# Reading the interface between a minibinder and ClpS

A methionine lies on a helix of ClpS, the ATP-dependent Clp protease adapter protein, amid a mix of hydrophobic and charged side chains. This surface is the target for the 80-residue minibinder variants compared here.

The target sequence: MSDNEVAPKRKTRVKPKLERPRLYKVILVNDDYTPRDFVVMVLKAIFRMSEEAGYRVMMTAHKLGTSVVVVCARDIAETKAKEATDLGKEAGFPLMFTTEPEE

The starting binder: SEEETAKRYIKETRALLSELRRLVDEKKSAGFDIEDLEKRYKSAEHFFSVALAIFPDIGKAKYFVFAIQAAKRGIAVARQ

Predicted complex (target, then binder):
């Protein structure tokens, strides 16, 4: 009789349909038309960044093409990315925030 | 000071929103389709509310300019 499965070596956290938390990146995509101050305003308003942090994220996107804004749960990432992108659309800018799995 | 600059931008934004509202209402009374103008008014109002919300934490008045610019564009369109 094997008791090994009952022993405290079970590392598997099993509940019905265990869902591993998947984290998603929100990514700012650089463009040549959205004013820098507008990008920083969106980062502050939607992602609650300080002025300095928002400027660094914006400049990273400018220099490298994209910048990771935040890593969070999928529903939050998708909601905030859409909210931020829609704010740019309201102003007539091609501002884009996308999401992708962290892994 | 940034506070004094913000007060001036707030006053200007409110004046521009009031003028745009007046122009849209005039166009509506004249029978024009005002759907685009209403969207422009709501958008300028939205940017104003964003700038108001973030100003206390940041202390930078410059973000009010996006509401001002949106309102001015709406006024220009309404006058055509």
């Amino acid at each position: 009789m094997s008791d090994n499965e009952v022993a405290p070596k079970r590392k598997t956290r099993v509940k019905p349909k265990l869902e591993r938390p998947r984290l998603y990146k929100v990514i700012l995509v650089n463009d040549d038309y959205t004013p820098r101050d507008f990008v920083v305003m969106v980062l502050k308003a939607i992602f609650r960044m300080s002025e300095e942090a928002g400027y660094r994220v914006m400049m990273t996107a400018h220099k490298l093409g994209t910048s990771v804004v935040v890593v969070c749960a999928r529903d939050i990432a998708e909601t905030k990315a859409k909210e931020a992108t829609d704010l740019g659309k309201e102003a007539g800018f091609p501002l884009m925030f996308t999401t992708e799995p962290e892994e | 000071s940034e506070e004094e600059t913000a007060k001036r931008y707030i006053k200007e934004t409110r004046a521009l929103l009031s003028e745009l509202r007046r122009l849209v209402d005039e166009k509506k009374s004249a029978g024009f389709d005002i759907e685009d103008l209403e969207k422009r008014y709501k958008s300028a109002e939205h940017f104003f509310s964003v700038a108001l919300a973030i100003f206390p934490d940041i202390g930078k008045a410059k973000y009010f300019v996006f509401a001002i610019q949106a309102a001015k564009r709406g006024i220009a369109v309404a006058r055509q």

All structures and binding outcomes here are computational estimates, and none has been measured. Each round makes a mutation in the best binder so far, called the reference.

## S43G

Binder S43, on helix 2, only grazes target E90. What happens if it becomes glycine?

Predicted affinity decreases sharply, and the variant cannot be placed reliably on the target. So slight a contact does not explain the loss.

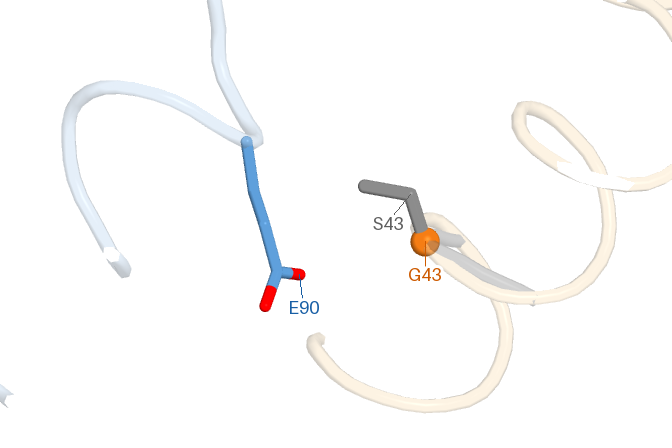
S43G beside target E90, with the variant laid onto the earlier pose, the old side chain gray, the new residue orange and the target blue. Throughout, dashed lines are the polar contacts of just the one model drawn; the text counts only contacts that most of the models share.

## F47M

On helix 2, binder F47 rests against target F38, L87, E90 and A91. How does methionine fare there?

The modelled interaction gets much stronger, and F47M joins the reference. M47 keeps all those contacts but E90, while binder H46 gains target L87 and binder I54 gains target M41 and K44. A slimmer side chain may let the helix settle more snugly.

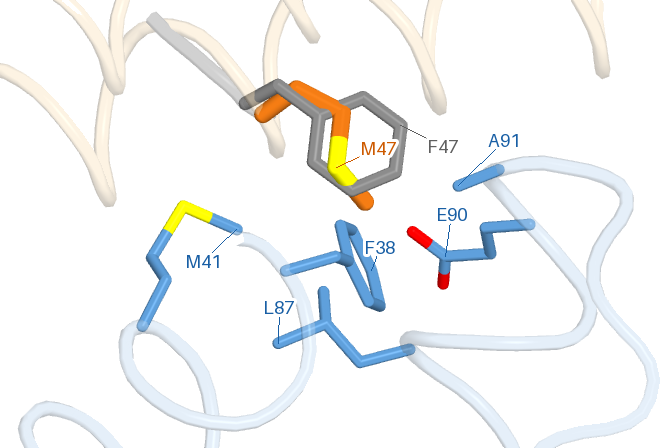
F47M among target F38, M41, L87, E90 and A91.

## D57W

Binder D57, on helix 2, forms a salt bridge with target K44. What does tryptophan do in its place?

It is predicted to be strongly deleterious, and no dependable binding arrangement emerges. Losing the charge pair and adding bulk could both contribute.

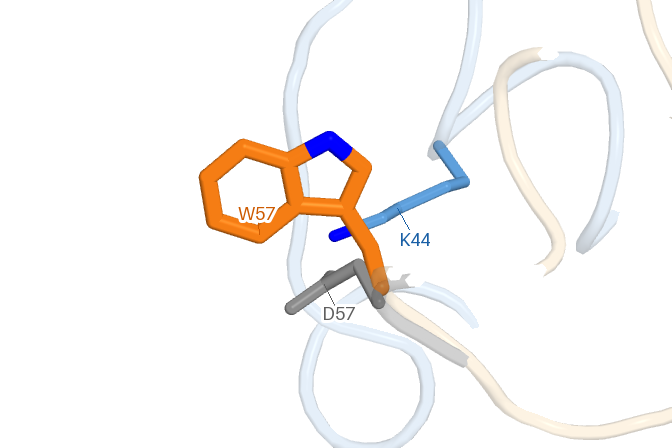
D57W near target K44, with the variant laid onto the earlier pose.

## K62R

On helix 3, binder K62 makes a salt bridge with target D37. Does it matter whether arginine supplies the charge?

The modelled interaction gets much weaker, leaving the binder's placement uncertain. Arginine's broader tip may fit poorly, though no contacts establish this.

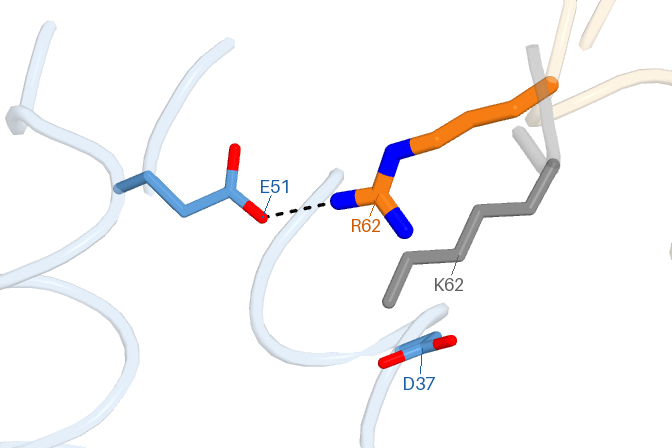
K62R with target D37 and E51.

## V50Y

Binder V50, on helix 2, touches target M41 and L87. What follows from a change to tyrosine?

Predicted affinity decreases greatly. Y50 leaves target M41, keeps L87, reaches A45 and I46, and hydrogen-bonds to E83. Binder I58 and Y63 gain hydrogen bonds to target K44, but binder H46, I54 and D57 lose packing contacts. The ring probably needs more room than the original fit allows.

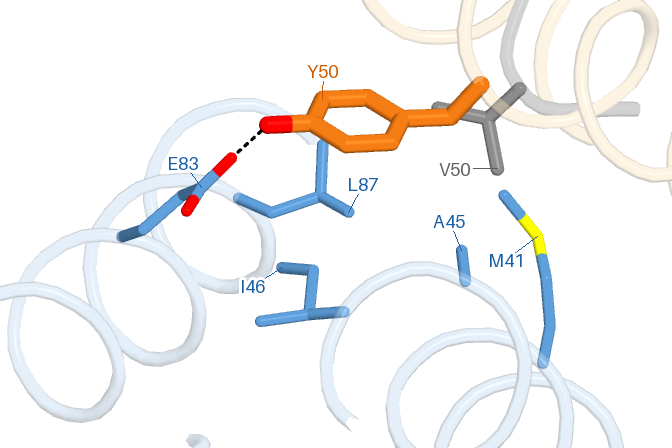
V50Y among target M41, A45, I46, E83 and L87.

## F66L

From helix 3, binder F66 lies against target P35, D37, F38 and M41. How does leucine compare?

The mutation is predicted to be highly deleterious. The binder sits differently, with L66 against target M41 and A45, suggesting that the broad ring helps set its orientation.

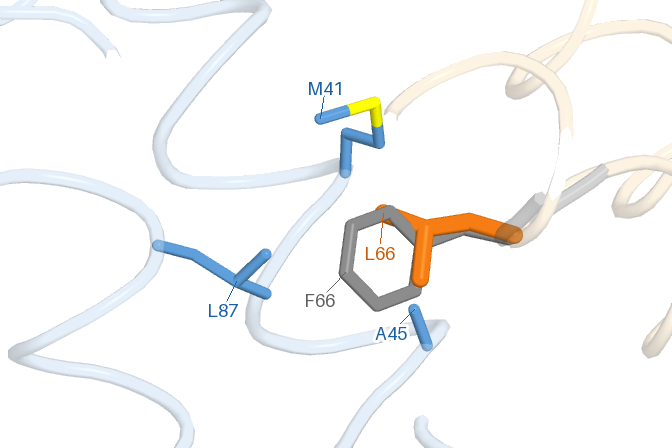
F66L with target M41, A45 and L87, the old binder laid onto the new pose.

## H46R

Binder H46, on helix 2, touches target L87 and hydrogen-bonds to E90. What does arginine bring?

The modelled interaction gets far weaker. R46 retains target L87 but makes no bond to E90, binder D57 loses its salt bridge, and binder I54 parts from target M41. The longer side chain seems to suit this spot less well.

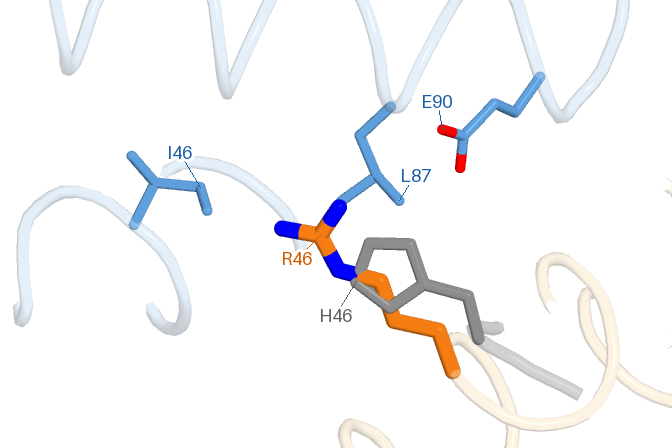
H46R with target I46, L87 and E90.

## I58Y

Late in helix 2, binder I58 leans on target E51. How is tyrosine received?

Predicted affinity decreases. Y58 makes a backbone hydrogen bond with target K44 in place of the E51 contact, while binder D57 loses its salt bridge to that lysine. The exchange probably costs more than it returns.

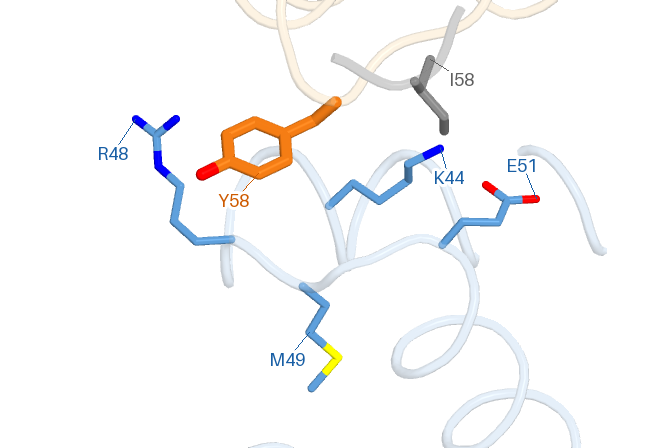
I58Y with target K44, R48, M49 and E51.

## K60T

Binder K60, in the loop between helices 2 and 3, forms a salt bridge with target E51. What if threonine replaces it?

The modelled interaction gets weaker. T60 only brushes target E51, and binder I54 and D57 lose packing, although binder H46 gains some on target E90. The missing charge pair is the likely cause.

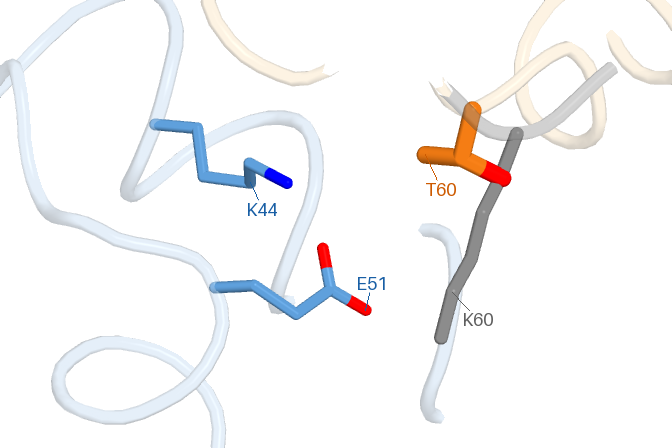
K60T with target K44 and E51.

## V50I

The reference still has V50 against target M41 and L87. What difference does isoleucine make?

Predicted affinity increases, and V50I is carried forward alongside F47M. I50 touches the same two residues, binder S43 gains a hydrogen bond to the backbone of target E90, and binder I54 loses target M41. One extra carbon plausibly fills space without the disruption seen with tyrosine.

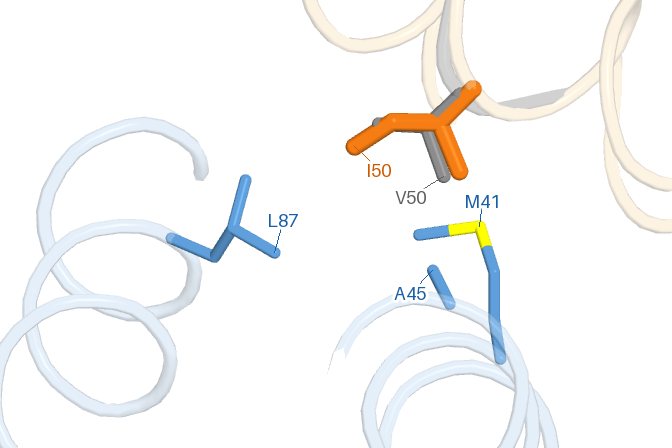
V50I with target M41, A45 and L87.

## M47L

Binder M47 now contacts target F38, L87, E90 and A91. How does leucine do here?

It is predicted to be beneficial and enters the reference. L47 keeps target F38, L87 and A91. Binder H46 gains packing on target E90 and binder F66 reaches target F93, while binder S43 loses its hydrogen bond. Compact, less flexible leucine may match this patch better than methionine or phenylalanine.

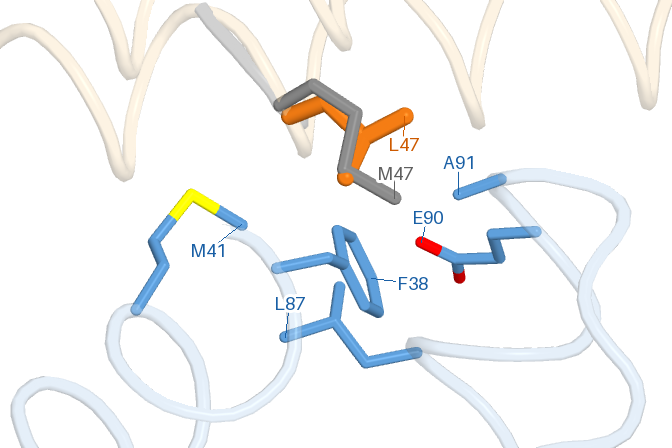
M47L among target F38, M41, L87, E90 and A91.

## Y63F

On helix 3, binder Y63 lies against target D37 and M41 and hydrogen-bonds to E51. What comes of removing its hydroxyl?

The mutation is predicted to be neutral, and the reference keeps tyrosine. F63 loses the hydrogen bond but retains both packing contacts, so the ring appears sufficient.

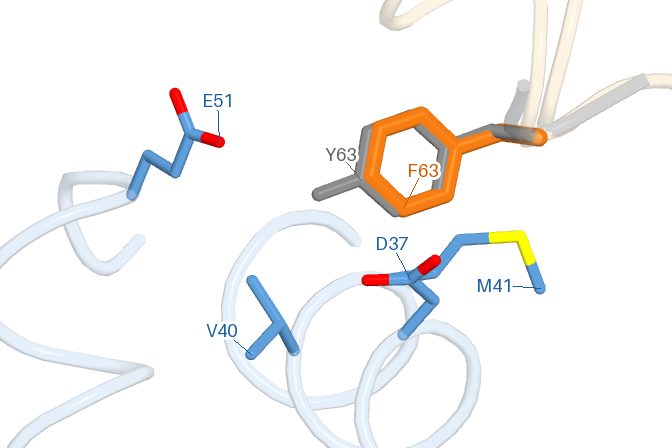
Y63F with target D37, V40, M41 and E51.

## S43G with L47 and I50

Binder S43 now rests against target E90. What does glycine do in this setting?

Predicted affinity is about unchanged, and serine stays. G43 hardly meets target E90, and the contact with target L87 shifts from binder L47 to H46. The mutations carried forward may have made the interface more tolerant of a change that was costly at the start.

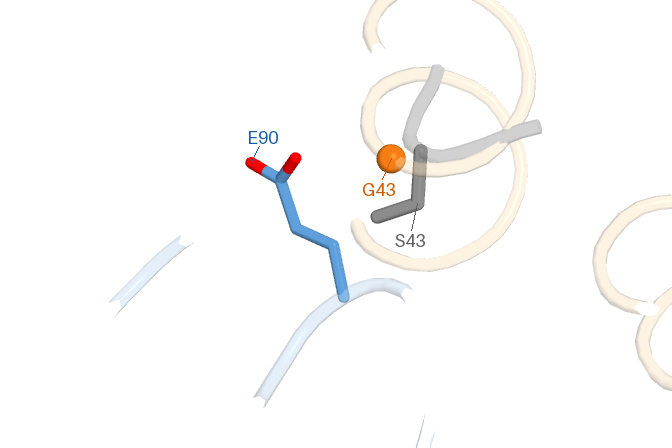
S43G next to target E90.

## F66V

Binder F66 now spans target P35, D37, F38, M41 and F93. What is the effect of valine?

The modelled interaction gets much weaker. V66 reaches only target F38 and A91, and neighbouring contacts shift, with binder L47 losing target F38. Like leucine, valine seems too small to cover this surface.

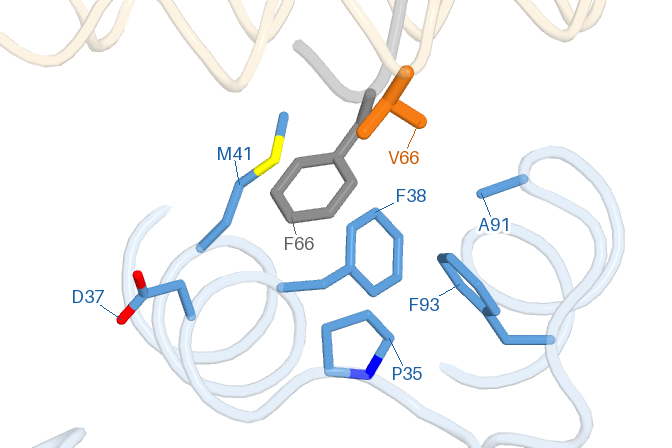
F66V among target P35, D37, F38, M41, A91 and F93.

## L47W

Binder L47 nestles against target F38, L87 and A91. How does tryptophan compare?

Predicted affinity decreases steeply, with no trustworthy placement of the binder. Crowding is a reasonable inference, since phenylalanine also trails methionine and leucine here.

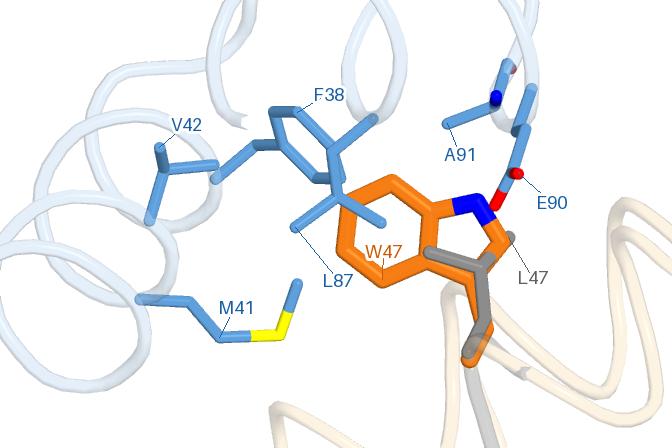
L47W with target F38, M41, V42, L87, E90 and A91, the variant laid onto the earlier pose.

## H46R with L47 and I50

Binder H46 now both touches and hydrogen-bonds to target E90. How does arginine fare in this reference?

It is predicted to be deleterious, though less severely than before. R46 does form a salt bridge with target E90 this time, so histidine's fit may matter more than a full positive charge.

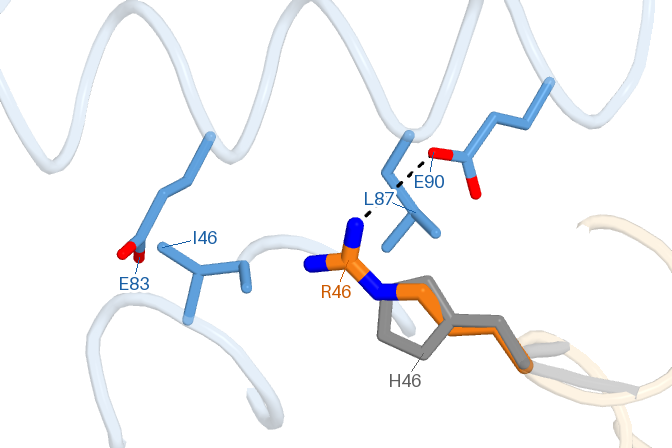
H46R with target I46, E83, L87 and E90.

## K60V

Binder K60 still pairs with target E51. What happens with valine in the loop?

Predicted affinity decreases. V60 has no persistent target contact, and binder D57, I58 and F66 each lose some packing. As with threonine, a short, uncharged side chain apparently cannot stand in for the salt bridge.

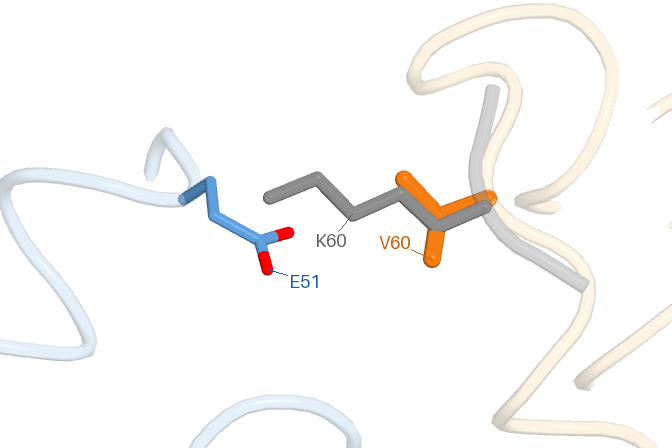
K60V near target E51.

## What ClpS wants from a binder

The best design of the series is F47L/V50I relative to the start, with a much stronger modelled interaction and a confidently predicted interface.

Its sequence: SEEETAKRYIKETRALLSELRRLVDEKKSAGFDIEDLEKRYKSAEHLFSIALAIFPDIGKAKYFVFAIQAAKRGIAVARQ

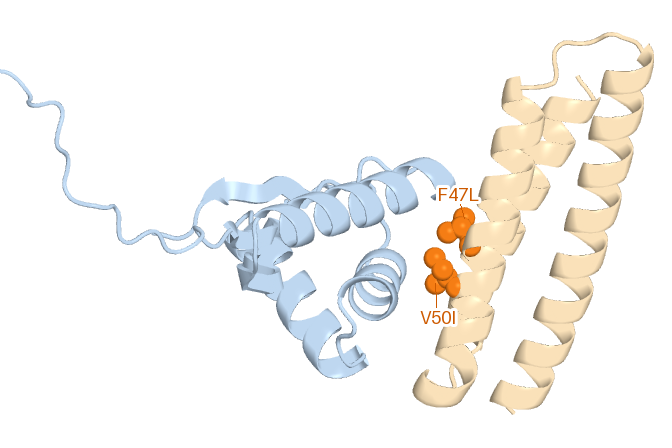
The final complex, with the target pale blue, the binder pale orange and the F47L/V50I side chains as orange spheres.

The predictions favor medium-sized aliphatic side chains at the centre of the interface: leucine at binder position 47 against target F38, L87 and A91, and isoleucine at 50 against target M41 and L87. On helix 3 they favor phenylalanine at 66, spread from target P35 to F93, and accept either tyrosine or phenylalanine at 63.

Around this core, they favor keeping binder D57 paired with target K44, binder K60 with target E51 and binder K62 with target D37. Histidine is preferred at binder position 46 and isoleucine at 58.

The choices to avoid in the binder, by these predictions, are aromatic bulk at 47, 50, 57 or 58, smaller aliphatic residues at 66, short neutral residues at 60, and arginine at 46 or 62. Serine is the safer choice at 43, where tolerance of glycine depends on the rest of the design.